Minibinder design against a restriction endonuclease subunit S

Target, restriction endonuclease subunit S from Bacteroidaceae (possibly a single domain of it): MANNNENKILNVPNLRFPEFSGEWVTKSINDLAVVIGGGTPDTTVKSYWDGEIQWFTPSEIGKNKYVDSSLRTITEVGLNNSSAKLLPPNTILLSSRATIGECSLSLRECATNQGFQCLVSKKCNVDFLYYLIQTKKKDLIRKSCGSTFLEISANEVRKIQVSVPSDVEQQKIAELLSLIDERIATQNKII

Starting binder, 65 residues: MTAEEALTLIKEFVEKNDQDASFLRYAREFLPYMLDPDNFGPEGEEAEDDFFRRFDEYVEEVKRR

Predicted starting complex, target first:
């Protein structure tokens, strides 16, 4: 049996590329990314809609790694007269309601409705963070609250603890997982 | 196979465009958890054993072709 008082539990993955060593560093999501919520322009104001800005809802994300075109779009006036926020390309669109923890990466600048807590990466490899956050789905659901339906707040997302390796290791992990996603996407197109 | 060899072998097999869709989807679901030290525990150990068994089956199937 292991002796908890005398043994140090190393913060390392059991499965690892052989050229890497050393412990992963514990961080919060707040340390790695800016957490940004969304909004819905007044749907009765025609001039807020059918513009140039992609505007995603949770039903449009999670099926594919990348999203580009949304079902509805908004105008700059709609964006500026709502709680919606303009997000840069390569933002992690993380669902905060209904399908909590499902996510996709945006290909272009975009906005979202209020059912998201989007992650704009600071200095963390964005592809790595995209894969890392998916391992936290149970934690996201556990930290969700609400009387009618479950939702996770931006503050709770910011507090989520993760472990990260060096930038080089992040890149190599992201490359493997991206290759797998690319192969899966190719299979879906042929079938 | 050993844990030290596993990722390199998986990467090499995926790079060769060997596209067994069922294995790729299984790997996509479970590799992120296996690479994350925060998600390891008794359930993670069972999932890891199952993953290696399925990967070994995949490798043997490819060899028979």

The site combines a target loop running from Asn11 to Pro18, nearby Trp24, and two helical stretches, Phe128 to Lys136 and Ile173 to Asn188. The binder has three helices joined by loops and faces the site mainly with the first two. None of these binders has been made or assayed, so all structures and binding effects are predictions. Each variant is compared with the working design, the best one up to that point.

1. L7S is predicted to bind far worse. In the binder's first helix, Leu7 rests against target Leu15, Arg16 and Phe17. Serine keeps Phe17 and touches Leu176, while binder Ala3 picks up the other two partners. A small polar side chain probably covers this largely hydrophobic patch poorly, and Leu7 stays.

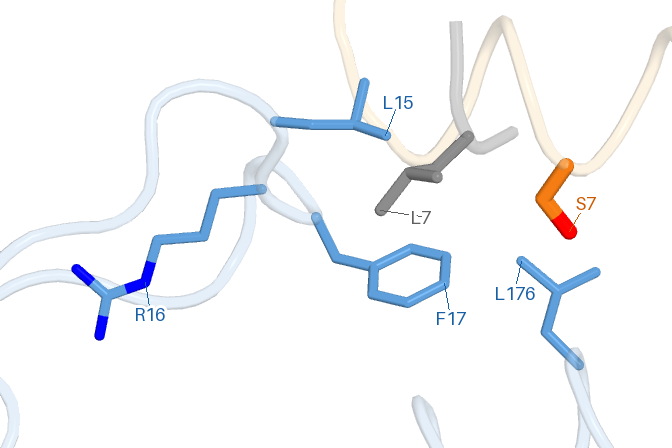
L7S beside target Leu15, Arg16, Phe17 and Leu176, with the old side chain gray, the new one orange and target residues blue. In every panel, a dashed line is a polar contact in that particular model; the discussion ignores those that don't recur across predictions.

2. I10V/E15P, both in the first helix, leaves predicted binding about the same. Ile10 only grazes target Leu176, whereas Val10 meets Leu176, Leu179 and Ile180, and Pro15 reaches target Gln187. However, binder Leu7 loses target Leu15 and Arg16, so the new contacts may simply offset the old. Neither substitution is kept.

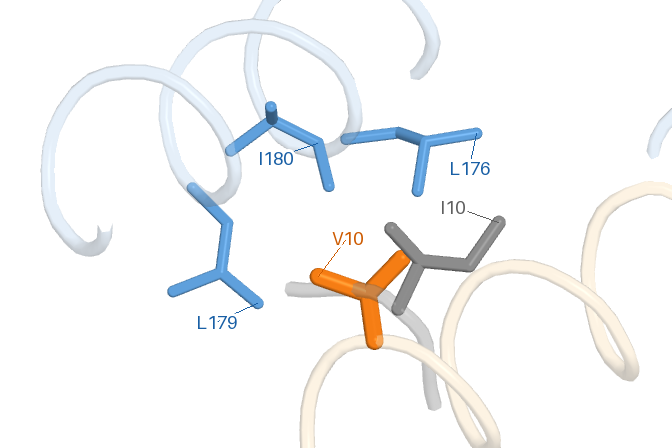
I10V with target Leu176, Leu179 and Ile180, the old binder superposed on the new pose.

3. R28T is expected to reduce affinity sharply. From the second helix, Arg28 lies against target Tyr131 and Ile184, hydrogen-bonds to Gln134 and forms a salt bridge with Asp181. The variant cannot be placed on the target with confidence. Threonine is uncharged and probably too short to span the two target helices, so Arg28 remains.

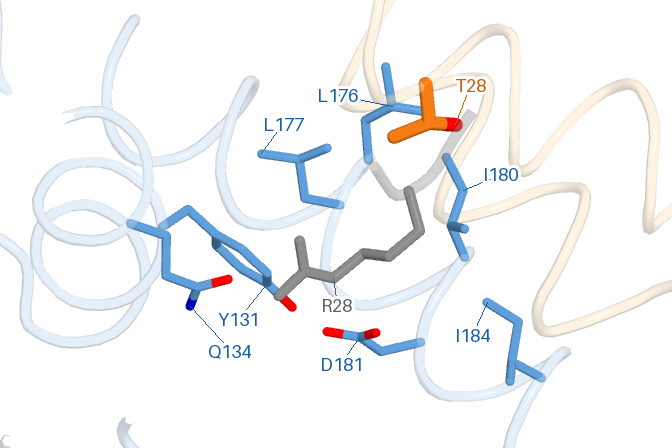
R28T overlaid on the earlier design's pose, among target residues including Tyr131, Gln134, Asp181 and Ile184.

4. L31R brings a large predicted loss and is dropped. Leu31, in the second helix, sits on target Leu177. Arginine still touches that residue, but neighboring binder Arg28 loses target Tyr131 and Gln134, and binder Pro32 loses Leu177. A charge on this nonpolar surface seems to unsettle the surrounding packing, despite new contacts with target Leu15 and Pro18.

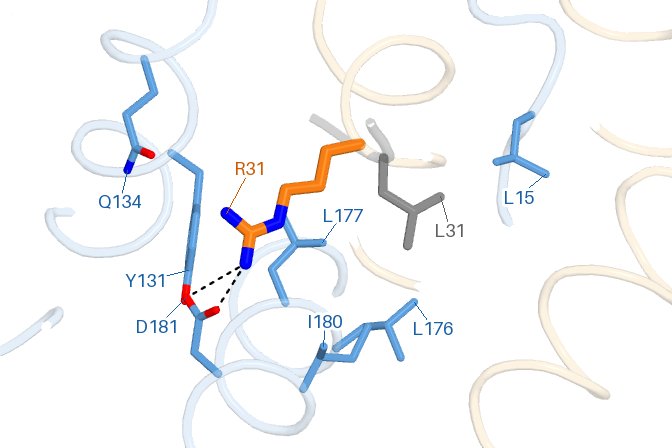
L31R with target residues including Tyr131, Gln134, Leu176 and Leu177.

5. N17W/L31Y/D36Q is far inferior by the score, and no reliable pose emerges. Binder Asn17, in the first loop, hardly reaches target Arg183. Leu31 covers target Leu177, and Asp36, in the second loop, bonds to target Thr135 and pairs with Lys136. Tyrosine may crowd its site and glutamine cannot form the salt bridge, but the effects cannot be separated. All three are discarded.

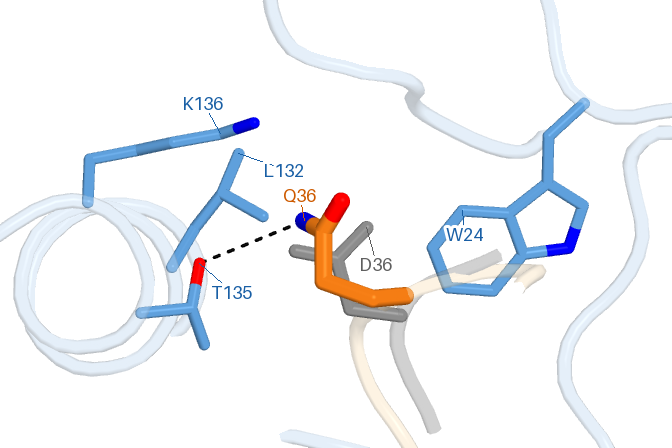
D36Q with target Trp24, Leu132, Thr135 and Lys136.

6. L7I/P37V/D38W is predicted to diminish binding greatly. Besides altering Leu7, it replaces two second-loop residues: Pro37, which nestles against target Asn11, Val12, Pro13, Trp24 and Ser163, and Asp38, which pairs with target Lys136 and hydrogen-bonds to Ser163. The variant's placement is uncertain. Losing proline's rigidity or aspartate's charge could each contribute, and the working design is unchanged.

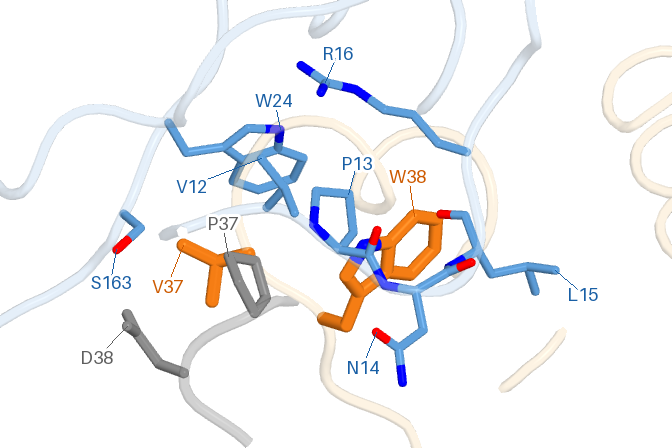
D38W and P37V overlaid on the earlier design's pose, near target residues including Val12, Pro13, Trp24 and Ser163.

7. F40W is predicted to bind better and becomes the working design. In the second loop, Phe40 touches only target Asn14. Trp40 spreads across target Asn11, Val12, Pro13 and Trp24, and its backbone hydrogen-bonds to Asn14. In this background, the broader ring plausibly helps seat the loop against the target, at the cost of the contact between binder Ala21 and target Gln187.

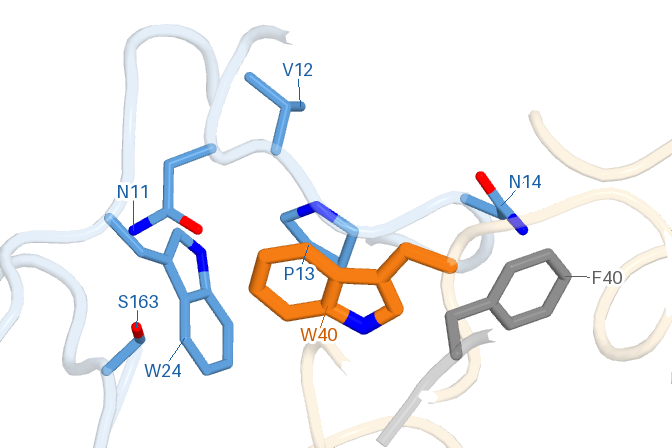
F40W with target Asn11, Val12, Pro13, Asn14, Trp24 and Ser163.

8. With E4F/L35D, predicted binding falls steeply. Glu4, early in the first helix, only brushes target Arg16 and Pro18. Leu35, closing the second helix, now occupies a hydrophobic pocket of target Trp24, Phe128, Tyr131, Leu132 and Ile173. The variant yields no trustworthy pose and is set aside. Burying a carboxylate in that pocket is the likelier cause, though it is not tested alone.

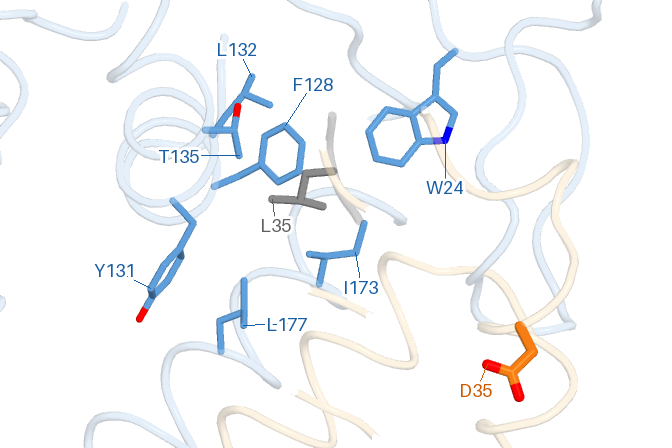
L35D overlaid on the earlier design's pose, among target residues including Trp24, Phe128, Tyr131, Leu132 and Ile173.

9. E4R/P32L gives a predicted gain, and both substitutions are carried forward. Arg4 is as marginal to target Arg16 and Pro18 as glutamate was. Leu32 keeps proline's contact with target Leu177 and adds Tyr131, which binder Arg28 and Leu35 give up. Binder Leu7 and Leu31 also reach target Leu176. Leucine offers more nonpolar surface than proline and suits a helix better, which may explain the gain, but neither substitution is isolated.

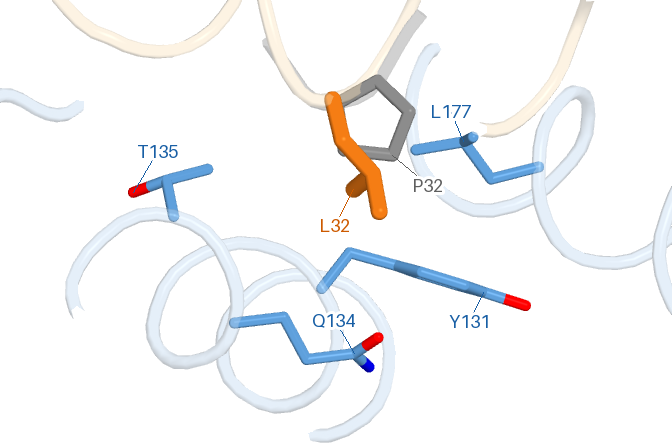
P32L with target Tyr131, Gln134, Thr135 and Leu177.

10. Q19V/A21E/E48L is expected to enhance affinity and becomes the working design. In the first loop, Val19 makes a backbone hydrogen bond to target Gln187, which Gln19 only skims. At the start of the second helix, Ala21 merely touches Gln187, whereas Glu21 bonds to it through the backbone, lies against target Ile184 and hydrogen-bonds to Asn188. In the third helix, Leu48 keeps glutamate's packing on target Asn14 and Leu15, and binder Glu45 takes over the hydrogen bond to Asn14. The added polar bonds may help, but the credit belongs to the set.

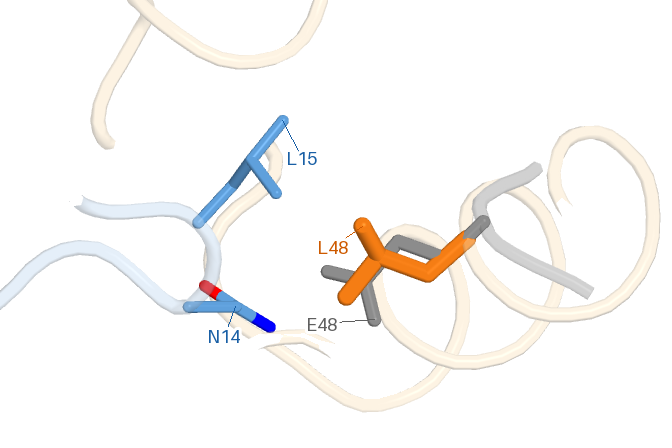
E48L with target Asn14 and Leu15.

11. R4K/K11R/A27L makes little difference to predicted binding and is not adopted. Lys4 touches target Pro18, as Arg4 now does. In the first helix, Arg11 retains lysine's contact with target Leu176 but brings its positive charge near target Lys172. In the second, Leu27 barely reaches target Ile180, just like alanine, so its extra bulk finds little to cover.

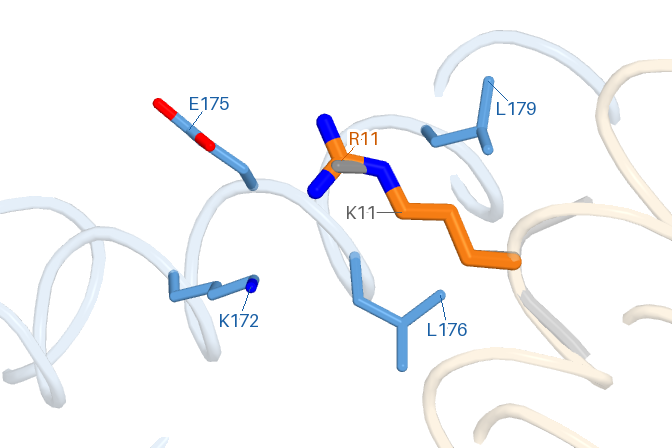
K11R with target Lys172, Glu175, Leu176 and Leu179.

12. R4H is about level by the score. Arginine rests on target Pro18, while histidine only grazes Pro18 and Arg16. That contact appears to contribute little, as expected at the rim of an interface. The working design keeps Arg4.

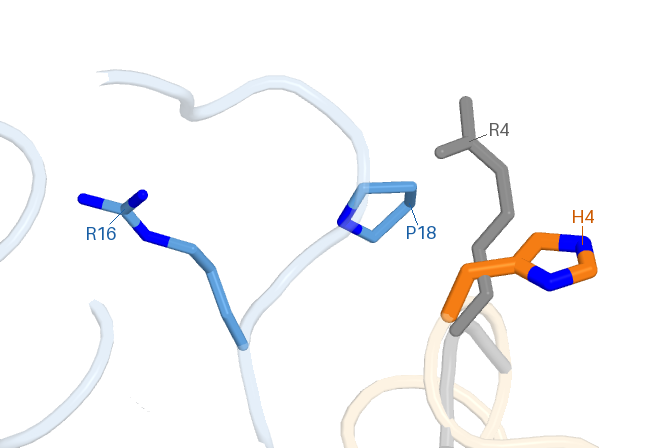
R4H with target Arg16 and Pro18.

13. For R4K/A27I/E45Q, no real change in affinity is predicted. Lys4 sits loosely by target Arg16 and Pro18, and Ile27 makes fuller contact with target Ile180 than alanine does. In the third helix, Gln45 preserves glutamate's hydrogen bond to target Asn14, a bond that needs no charge. The extra packing brings no net benefit, and none of the three is kept.

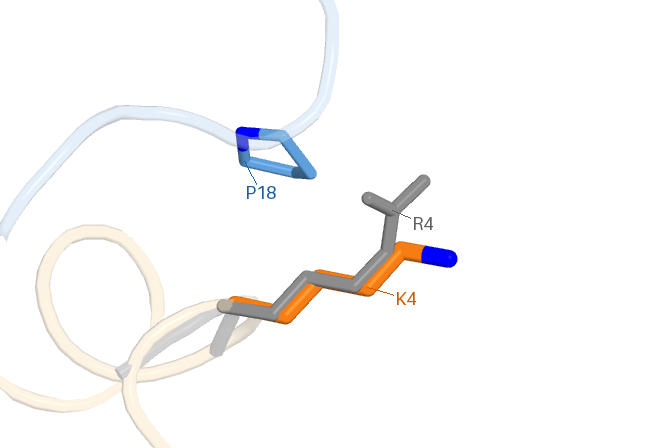
R4K with target Pro18.

14. L7A/L24F/F30K is predicted to bind much worse and is dropped. Of Leu7's target partners, Leu15, Arg16, Phe17 and Leu176, alanine keeps only Phe17. In the second helix, Phe24 meets the same target Ile180, Arg183 and Ile184 as leucine, but Lys30 makes no stable contact where Phe30 covers target Leu15. Stripping hydrophobic cover from Leu15 is a plausible cause and agrees with L7S.

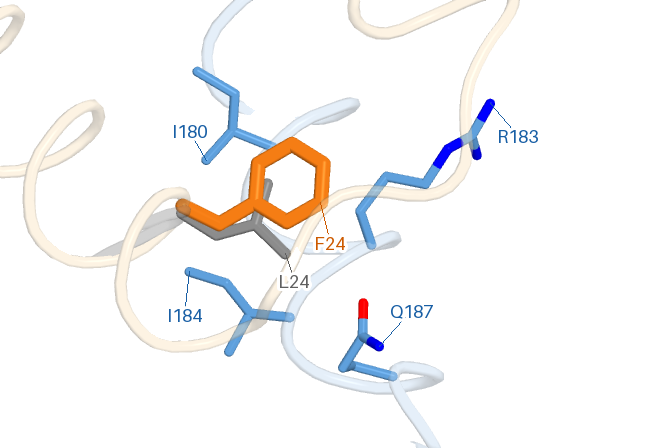
L24F with target Ile180, Arg183, Ile184 and Gln187.

15. L7I/E21Q/R28Y is inferior by the score. Ile7 keeps all of leucine's partners. Gln21 still bonds to target Asn188 but trades the Gln187 bond for one to the Ile184 backbone. Tyr28 retains the hydrogen bond to target Gln134 and adds packing on Tyr131 and Leu177, yet cannot form the salt bridge with Asp181. That missing charge pair would also fit R28T, although the other substitutions may contribute. The working design stands.

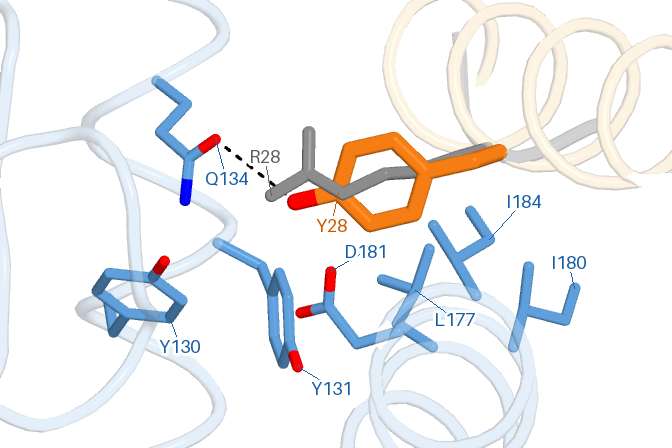
R28Y among target residues including Tyr131, Gln134, Leu177, Ile180 and Asp181.

16. D20S leaves expected affinity essentially unchanged. At this first-loop position, both aspartate and serine barely reach target Gln187, so the charge seems to matter little. Asp20 stays.

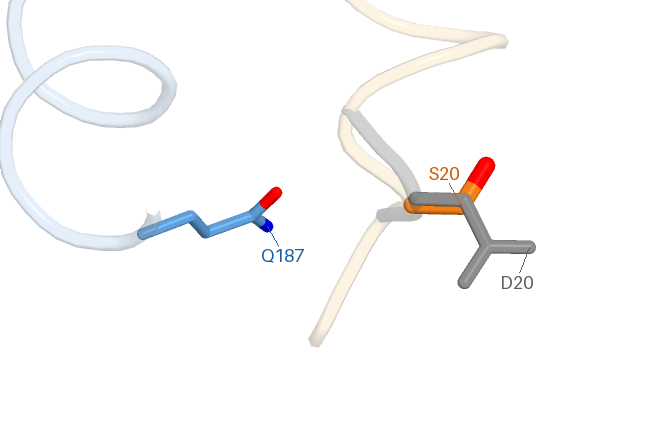
D20S with target Gln187.

17. W40F/L48R is predicted to bind about equally well and is not taken up. Phe40 now holds most of tryptophan's contacts, with target Asn11, Val12, Pro13 and Trp24, plus the backbone bond to Asn14. Arg48 packs on target Asn14 and Leu15 as leucine does, and bonds to the Asn14 backbone, while binder Glu45 loses its bond to that residue. Either the smaller ring suffices in this later background, or Arg48 compensates for it.

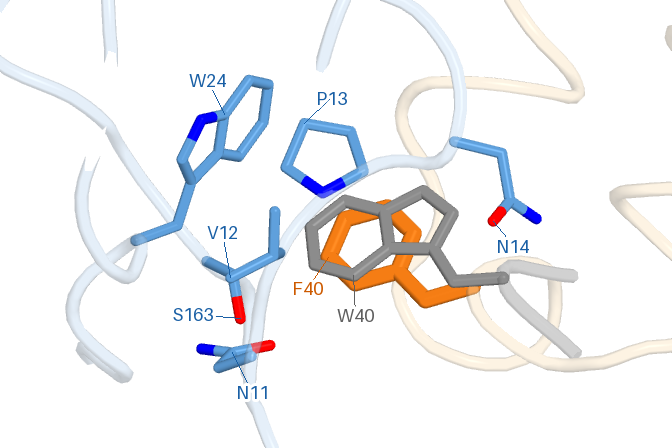
W40F with target Asn11, Val12, Pro13, Asn14, Trp24 and Ser163.

18. M34H produces neither a clear predicted gain nor a loss. Late in the second helix, Met34 touches target Asn14 and Leu15. Histidine keeps only Leu15, while binder Pro37 gains target Ser163. The position apparently tolerates a more polar side chain that still reaches Leu15. Met34 is retained.

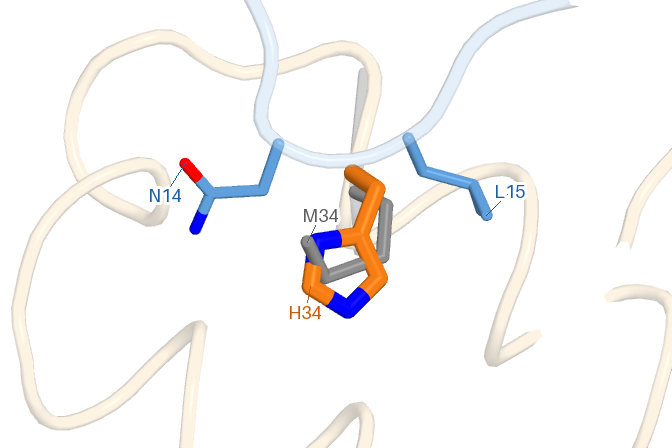
M34H with target Asn14 and Leu15.

The best design overall comes from variant 10 and differs from the start by E4R/Q19V/A21E/P32L/F40W/E48L. It is predicted to bind far better than the starting binder, and its interface is modelled with confidence.

Final binder: MTAREALTLIKEFVEKNDVDESFLRYAREFLLYMLDPDNWGPEGEEALDDFFRRFDEYVEEVKRR

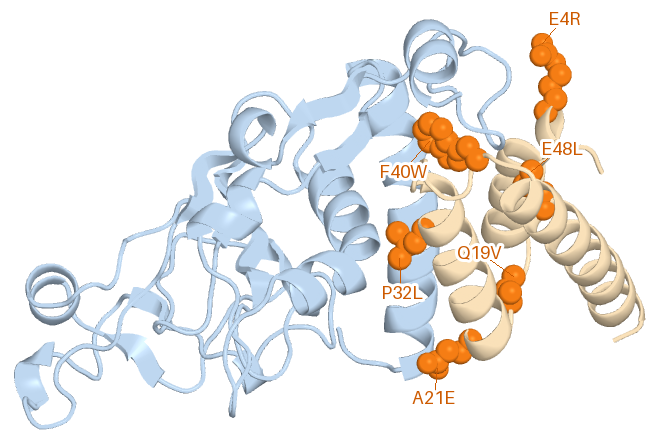
The final complex, with the target pale blue, the binder pale orange and side chains that differ from the start as orange spheres.

The predictions favor a hydrophobic center bordered by polar bonds. Binder Leu7 covers target Leu15, Phe17 and Leu176, and Phe30 adds to the cover on Leu15. Binder Leu31 and Leu32 share target Leu177, Leu35 sits by target Trp24 and Ile173, and Leu24 lies on target Ile180 and Ile184. Position 40 favors an aromatic ring against target Asn11 to Pro13 and Trp24, with tryptophan ahead when compared alone. Position 28 favors arginine, long enough to reach target Gln134 and charged to pair with Asp181. Binder Val19 and Glu21 supply hydrogen bonds to target Gln187 and Asn188, though their benefit is seen only together with Leu48.

Positions 4, 20 and 34 accept the single substitutions tried, and 11, 27, 45 and 48 appear tolerant in combinations. The predictions argue most directly against a small polar residue at 7, a short neutral one at 28 and a positive charge at 31. Charges at 30 or 35, and the replacements tried at 36 to 38, also look risky, although that evidence comes from variants with several substitutions.